How does an antibody grip a largely helical surface where greasy side chains lie among charges of both signs? The site considered here, on the Ac29-like protein of Alphabaculovirus, mixes tryptophan, isoleucine and leucine with acidic, basic and neutral polar residues. Covering nonpolar groups is generally favorable, but a polar group stripped of water needs a new partner.

Target sequence: MPIVYGDNSNSSKSDLVKRSKDDSLRNKLNQILQAKKQLSIQMQHWERIKRITKDPKEVADIEQKLTKLRMDFLKFGSENF

Starting antibody Fv, with heavy (VH) and light (VL) domains: VH: EVQLQESGPSLVKPSQTLSLTCSVTGDSITSQHLSWIRKFPGNKLEYMGYIFNEEDTEYHPSLKSRISITRDTSKNQYYLQLNSVTTEDTATYYCASFLRGVWGAGTTVTVSS VL: DIVLTQSPATLSVTPGDSVSLSCRASQSISDDLHWYQQKSHESPRLLIKYASRLMSGIPSRFSGSGSGTDFTLSINSVETEDFGMYFCQQILFPPWTFGGGTKLEIK

Computed backbone of the complex, before any changes:
Amino acid sequence: MPIVYGDNSNSSKSDLVKRSKDDSLRNKLNQILQAKKQLSIQMQHWERIKRITKDPKEVADIEQKLTKLRMDFLKFGSENF
Amino acid sequence: EVQLQESGPSLVKPSQTLSLTCSVTGDSITSQHLSWIRKFPGNKLEYMGYIFNEEDTEYHPSLKSRISITRDTSKNQYYLQLNSVTTEDTATYYCASFLRGVWGAGTTVTVSS
Amino acid sequence: DIVLTQSPATLSVTPGDSVSLSCRASQSISDDLHWYQQKSHESPRLLIKYASRLMSGIPSRFSGSGSGTDFTLSINSVETEDFGMYFCQQILFPPWTFGGGTKLEIK
Repeated sequence: MPIVYGDNSNSSKSDLVKRSKDDSLRNKLNQILQAKKQLSIQMQHWERIKRITKDPKEVADIEQKLTKLRMDFLKFGSENF
Repeated sequence: EVQLQESGPSLVKPSQTLSLTCSVTGDSITSQHLSWIRKFPGNKLEYMGYIFNEEDTEYHPSLKSRISITRDTSKNQYYLQLNSVTTEDTATYYCASFLRGVWGAGTTVTVSS
Repeated sequence: DIVLTQSPATLSVTPGDSVSLSCRASQSISDDLHWYQQKSHESPRLLIKYASRLMSGIPSRFSGSGSGTDFTLSINSVETEDFGMYFCQQILFPPWTFGGGTKLEIK
């Protein structure tokens, strides 16, 4: 959430830039955390379904999906997003 | 080949409990993820919930207070109970094997005085 | 809940025409979308799983595409047995919601 400034002095220009940068970073971190949370929910969903699945073709499909989800989850860590 | 068949009353009075049975042939229900789905007048489909086993069930949040999905592995059957029904629960009810994409034929339930 | 919007609601065609049915999700569901066909007085039949994987026994004139929010079911050269209702379902975020359906009918 951006902080509202009430003055126009040059000394506040650096603070405004830092606060804007901090707010942008906070929003980015929130987006990353929500994305990782959604990926975790998706992984839990497919892991539950895999546990009760006997058909080898269906198991392979689910494992392929889980592999992609795990890679996407790690991608947020390694790419800083 | 897995086959599903719903059975139960076609008419239920408001405030009563709707009880439906899904009979499964062609495979054991211990290897299945079964869902209950209903189709309202006007063709809207609503996913109601599913069951893996007695400790692993999940219900649509809007139904959680009045729905129960259970099974009897010796009869190879699943059950739906929906308590305190109203006319808004009038629908065609289906059971379906989620992963296999196999649905029962459906059973139409009317809730009316 | 994820909203799936199917369009058009009704599609009138002559056998032999090629058609595309749209399903749009209110947020990204990856490729976790299934397509079903339901003819009058029949059970729904799974045509396509995971957006593009054609089920065994389904004619090759059916195909699916898309990922994220925009999905398409295509029928190349519609046959008389193809008329009926078509539904999409997302299977990623509970509750696993359905689209409102597209009726494919003879012109």

All structures and binding effects described here are predicted by computation, not measured. Numbering runs sequentially along each chain and follows no antibody convention. Binder residues are marked heavy or light. Each round mutates the best design so far, called the reference, and is judged against it.

## Round 1: light 30 and 32

Problem: What happens when light p.Ser30Arg/p.Asp32Phe brings a positive charge and an aromatic ring into CDR-L1?

Solution: The variant ranks far better and becomes the reference. The starting design cannot be placed reliably on the target, but this one can. Light Arg30 lies against target Leu69 and forms a salt bridge with target Asp72, while light Phe32 rests on target Trp46 and Lys65. Both matches make chemical sense: arginine offers a nonpolar stem with a charged tip, and a phenyl ring suits an indole and lysine's hydrocarbon stretch. This round cannot divide the credit between them.

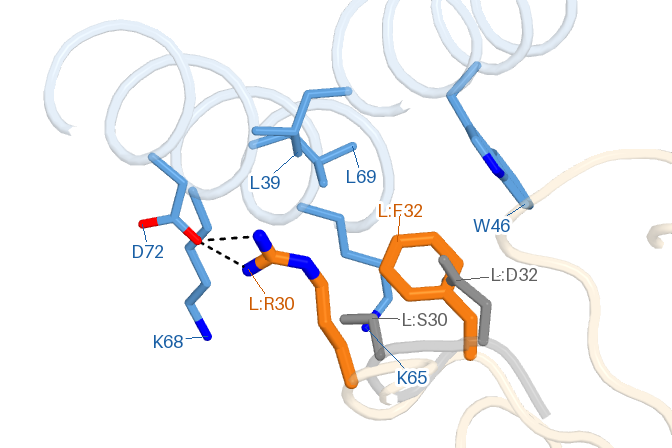
Light p.Ser30Arg/p.Asp32Phe, with old side chains in gray, new ones in orange, and target residues including Trp46, Lys65, Leu69 and Asp72 in blue. Each close-up shows one of several predicted models, with close polar atoms joined by dashes; the text goes by what most predictions agree on, which may be fewer bonds.

## Round 2: light 91

Problem: How does a much larger side chain fare in CDR-L3, with light p.Ile91Trp?

Solution: It ranks about the same, and the reference stays. Like isoleucine, light Trp91 sits against target Trp46 and hydrogen-bonds to it through the backbone, so the extra bulk seems to add little. A hydrogen bond from light Gln27 to target Gln38 disappears without evident cost.

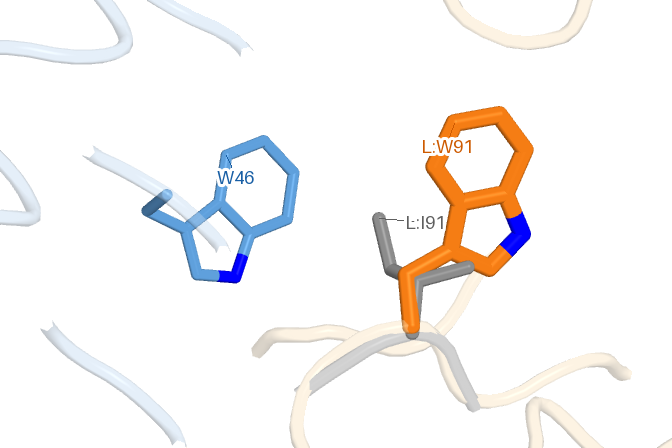
Light p.Ile91Trp beside target Trp46.

## Round 3: light 32

Problem: What follows when light p.Phe32Glu exchanges the CDR-L1 ring for an acid?

Solution: The mutation is predicted to weaken binding greatly and is dropped. Light Phe32 lies against target Trp46 and Lys65, whereas the glutamate variant has no dependable binding arrangement. Although an acid might pair with the lysine, the position appears to need nonpolar surface, which also fits the poor showing of the aspartate-bearing start.

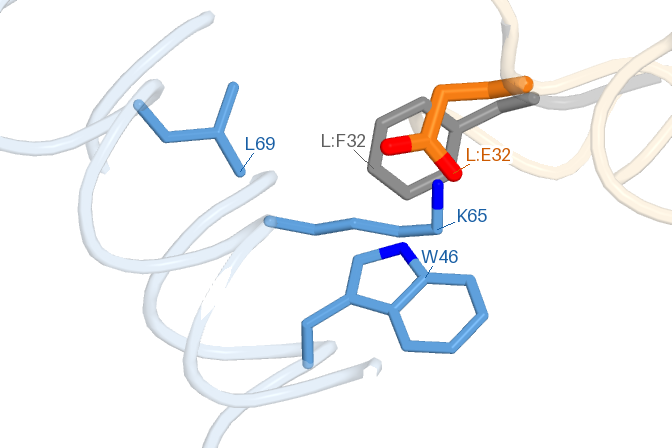
Light p.Phe32Glu, overlaid on the earlier design's pose, with target Trp46, Lys65 and Leu69.

## Round 4: light 30 and 94

Problem: Light p.Arg30Ser/p.Pro94Ala restores serine in CDR-L1 and removes a proline from CDR-L3. How does the pair rank?

Solution: It ranks far worse and is discarded. Light Ser30 only grazes target Lys68, giving up arginine's contacts with target Leu69 and Asp72. Light Ala94 brushes target Gln42 and loses proline's contact with target His45. Light Asp31 and Leu92 gain packing against target Lys65 and Leu69, respectively, evidently too little to compensate. Either mutation, or both, could be responsible.

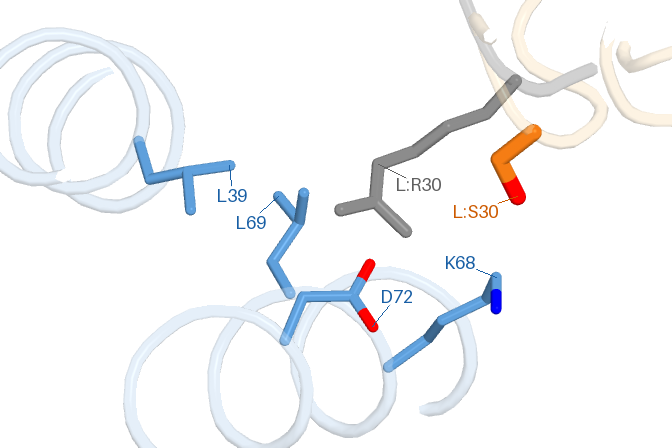
Light p.Arg30Ser near target Lys68, Leu69 and Asp72.

## Round 5: light 30 and 92

Problem: What do neutral polar residues in CDR-L1 and CDR-L3 do, in light p.Arg30Gln/p.Leu92Thr?

Solution: Together they are predicted to diminish binding sharply, so the reference stands. No trustworthy complex emerges. Glutamine lacks the charge for light Arg30's salt bridge to target Asp72, and threonine offers less surface than light Leu92 lays against target Gln42. Both are plausible causes, but they are not separated here.

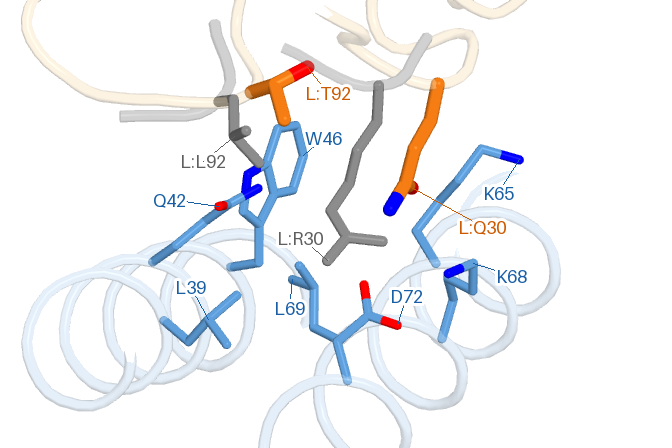
Light p.Arg30Gln/p.Leu92Thr with target residues including Gln42, Trp46, Leu69 and Asp72.

## Round 6: light 92

Problem: What if light p.Leu92Gln changes that CDR-L3 position alone, roughly preserving its size?

Solution: The design ranks far worse and is set aside. Light Leu92 nestles against target Gln42, but with glutamine the antibody finds no convincing placement. Leucine's nonpolar character or branched shape probably matters. A polar neighbor on the target does not always call for a polar partner.

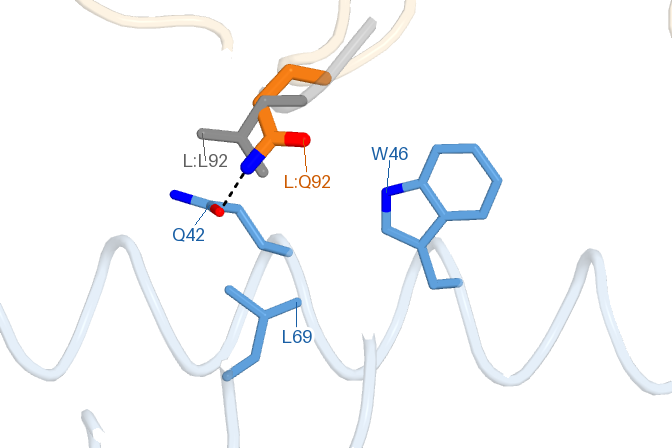
Light p.Leu92Gln near target Gln42, Trp46 and Leu69.

## Round 7: heavy 98 and light 93

Problem: How does binding respond when heavy p.Phe98Leu/light p.Phe93Leu replaces rings in CDR-H3 and CDR-L3?

Solution: Predicted binding is essentially unchanged, and neither mutation is kept. Heavy Phe98 only skims target Trp46 and Ile49, and its replacement makes no lasting contact. Light Leu93 retains the ring's contacts with target Ile41 and Gln42 but loses target Gln38. The hydrogen bonds from light Gln27 and the light Ile91 backbone also go. Neither ring seems essential.

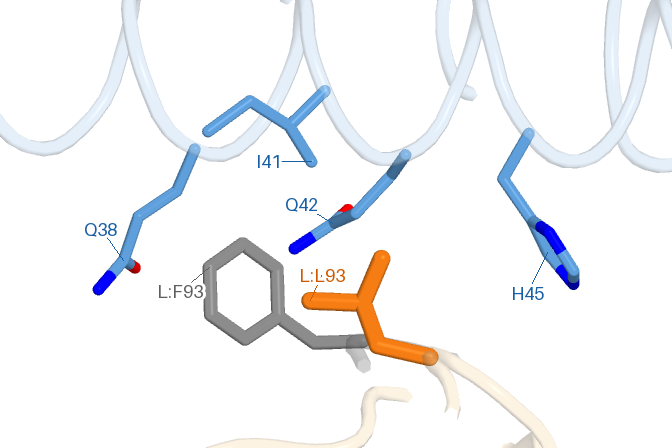
Light p.Phe93Leu with target Gln38, Ile41, Gln42 and His45.

## Round 8: light 32

Problem: What does a larger aromatic group bring to CDR-L1, through light p.Phe32Trp?

Solution: It ranks worse, so phenylalanine stays. Light Trp32 keeps the contacts with target Trp46 and Lys65 and also reaches target Leu69. However, light Arg30 loses its own contact with that leucine, and light Gln27 loses its hydrogen bond. The bigger ring may gain surface at its neighbor's expense.

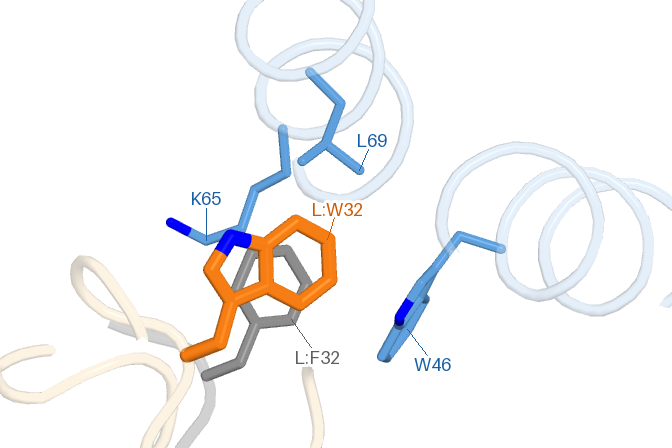
Light p.Phe32Trp beside target Trp46, Lys65 and Leu69.

## Round 9: light 92 and 94

Problem: How does CDR-L3 respond to an aromatic ring and a positive charge, in light p.Leu92Tyr/p.Pro94Lys?

Solution: The pair is predicted to weaken binding greatly and is not carried forward. Light Tyr92 keeps leucine's contact with target Gln42, adds a backbone hydrogen bond to it and reaches target Gln38. Light Lys94, however, scarcely meets target His45, where proline sits snugly. Elsewhere, target Leu69 passes from light Arg30 to light Phe32, and light Gln27 and Ile91 lose their hydrogen bonds. As in round 4, suspicion falls on removing the proline, but neither round isolates it.

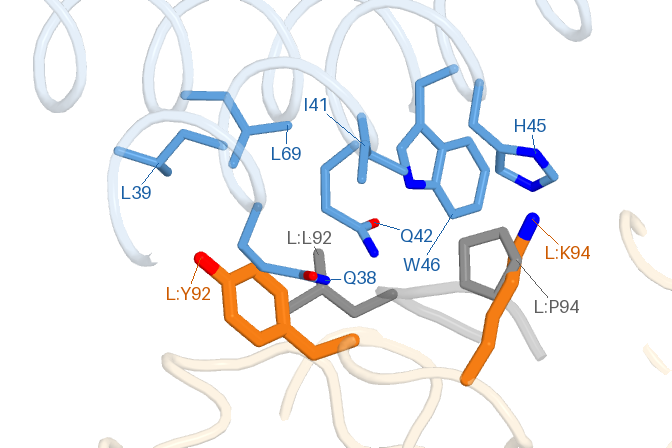
Light p.Leu92Tyr/p.Pro94Lys with target residues including Gln38, Gln42 and His45.

## Round 10: heavy 52

Problem: What happens when heavy p.Phe52Met swaps a CDR-H2 ring for a flexible nonpolar chain?

Solution: The ranking hardly moves, and the reference is retained. Methionine covers target Arg48, Ile49 and Ile52 as phenylalanine does, suggesting that aromaticity is dispensable. A salt bridge from light Lys49 to target Glu58 is lost, as are the contacts of light Gln27 and Phe93 with target Gln38, with no clear penalty.

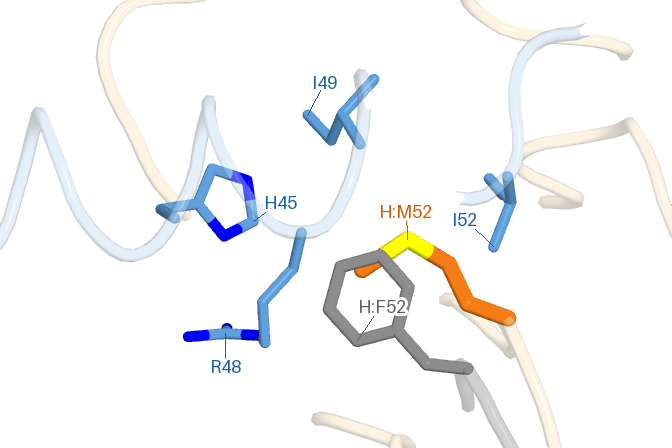
Heavy p.Phe52Met near target Arg48, Ile49 and Ile52.

## Round 11: light 31

Problem: What is the effect of removing a negative charge from CDR-L1 with light p.Asp31Ser?

Solution: It is predicted to diminish binding, so aspartate remains. The salt bridge to target Lys65 becomes a hydrogen bond from a neutral hydroxyl, probably a poorer match for lysine's charge. Light Gln27 also loses its hydrogen bond, but that happens in neutral rounds too.

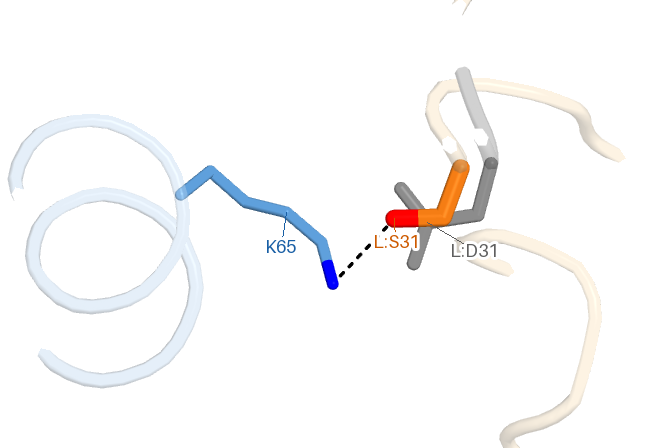
Light p.Asp31Ser beside target Lys65.

## Round 12: light 93

Problem: How does the design fare when light p.Phe93Ser trades a CDR-L3 ring for a small polar residue?

Solution: The mutation is predicted to boost binding, and this variant becomes the reference. Packing against target Gln38, Ile41 and Gln42 gives way to a hydrogen bond with target Gln42, while light Gln27 loses its bond to target Gln38. This amide-rich patch may suit a hydroxyl better than nonpolar bulk, consistent with the lack of gain from the leucine-containing pair in round 7.

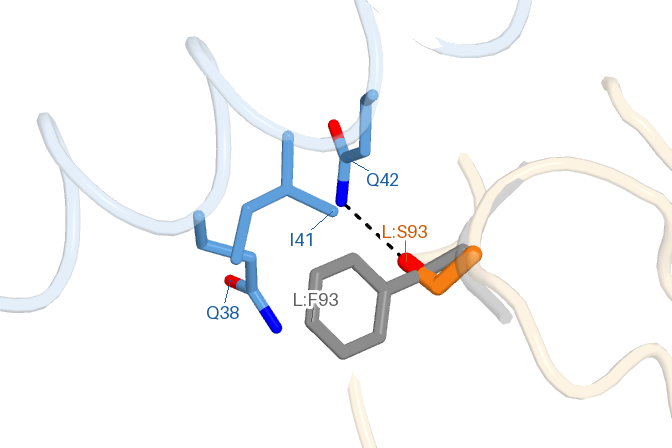
Light p.Phe93Ser with target Gln38, Ile41 and Gln42.

## Round 13: heavy 31

Problem: What does an amide do in CDR-H1, with heavy p.Ser31Asn?

Solution: The variant ranks about level with the reference and is not adopted. Serine only just reaches target Lys54, whereas asparagine hydrogen-bonds to it. The new bond may merely replace interactions that both groups already make with water.

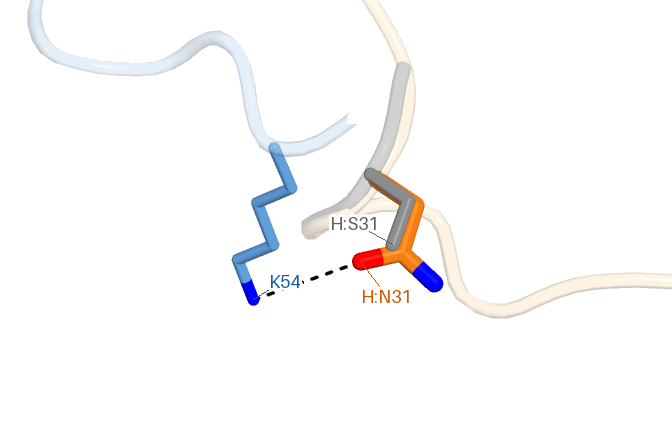
Heavy p.Ser31Asn beside target Lys54.

## Round 14: light 27 and 31

Problem: Light p.Gln27Phe/p.Asp31Gly adds a ring to CDR-L1 and removes a side chain. Where does that leave the design?

Solution: It ranks worse, and the reference holds. Neither new residue keeps steady contact with the target, although light Leu92 gains contact with target Leu69. In the reference, light Gln27 merely brushes target Gln38, while light Asp31 forms a salt bridge with target Lys65. Round 11 points to the lost bridge as a likely cause, though the new ring or glycine's flexibility may contribute.

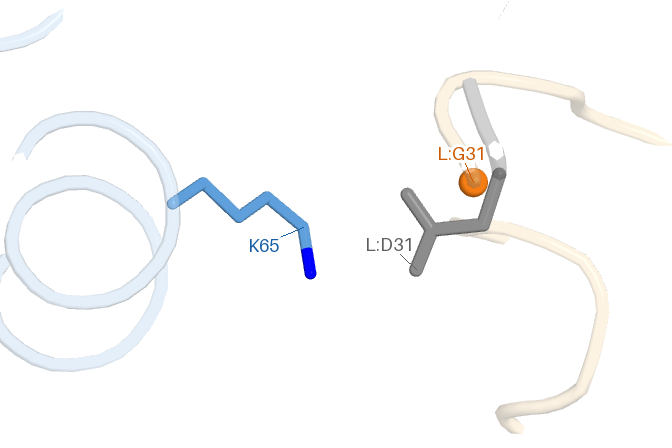
Light p.Asp31Gly beside target Lys65.

## Round 15: heavy 52

Problem: How does a branched nonpolar residue serve in CDR-H2, with heavy p.Phe52Leu?

Solution: It is predicted to weaken binding, and phenylalanine is kept. Leucine still meets target Arg48 and Ile52 but misses target Ile49, and a new contact between light Leu92 and target Leu69 does not rescue it. Since methionine keeps target Ile49 and ranks level in round 10, reach and shape seem to matter beyond greasiness alone.

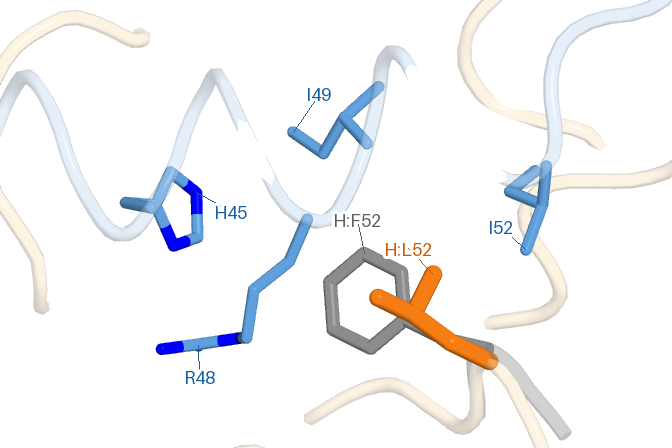
Heavy p.Phe52Leu near target Arg48, Ile49 and Ile52.

## What the target asks of a binder

The best design overall comes from round 12 and carries light p.Ser30Arg/p.Asp32Phe/p.Phe93Ser. It ranks far better than the start, although its interface is predicted with only moderate confidence.

Its sequence: VH: EVQLQESGPSLVKPSQTLSLTCSVTGDSITSQHLSWIRKFPGNKLEYMGYIFNEEDTEYHPSLKSRISITRDTSKNQYYLQLNSVTTEDTATYYCASFLRGVWGAGTTVTVSS VL: DIVLTQSPATLSVTPGDSVSLSCRASQSIRDFLHWYQQKSHESPRLLIKYASRLMSGIPSRFSGSGSGTDFTLSINSVETEDFGMYFCQQILSPPWTFGGGTKLEIK

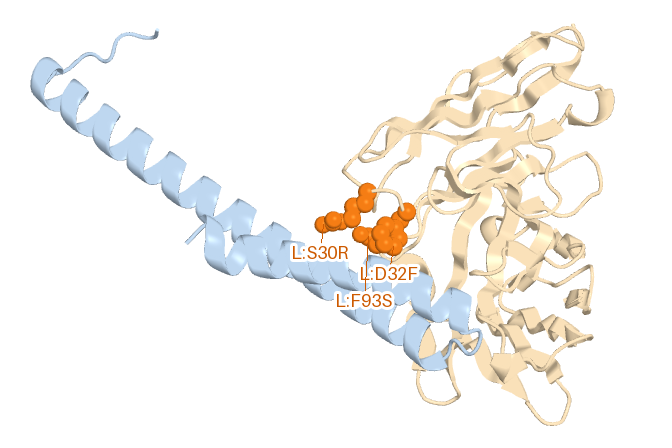
The whole final complex, with the target in pale blue, the binder in pale orange and side chains that differ from the start as orange spheres.

The predictions favor a CDR-L1 that combines matched charges with a well-sized ring: light Asp31 opposite target Lys65, light Phe32 against target Trp46 and Lys65, and light Arg30 reaching target Leu69 and Asp72. In CDR-L3 they favor nonpolar light Leu92 and small, polar light Ser93 at target Gln42, with light Pro94 against target Ile41 and His45. The cases for light Arg30 and Pro94 rest on paired mutations. Heavy position 52 does best with a nonpolar side chain that reaches target Ile49, either phenylalanine or methionine.

Other modelled contacts remain untested by mutation. Heavy Tyr50 and light Trp96 cover target His45, and heavy Leu99 meets target Trp46. Salt bridges join heavy Asp56 and Glu58 to target Arg48, heavy Arg100 to target Glu58, and light Arg53 to target Asp61.

The predictions argue against an acid or tryptophan at light 32, a neutral replacement for light Asp31, glutamine at light 92 and leucine at heavy 52. Extra bulk at light 91 or an added hydrogen bond at heavy 31 brings no computed gain.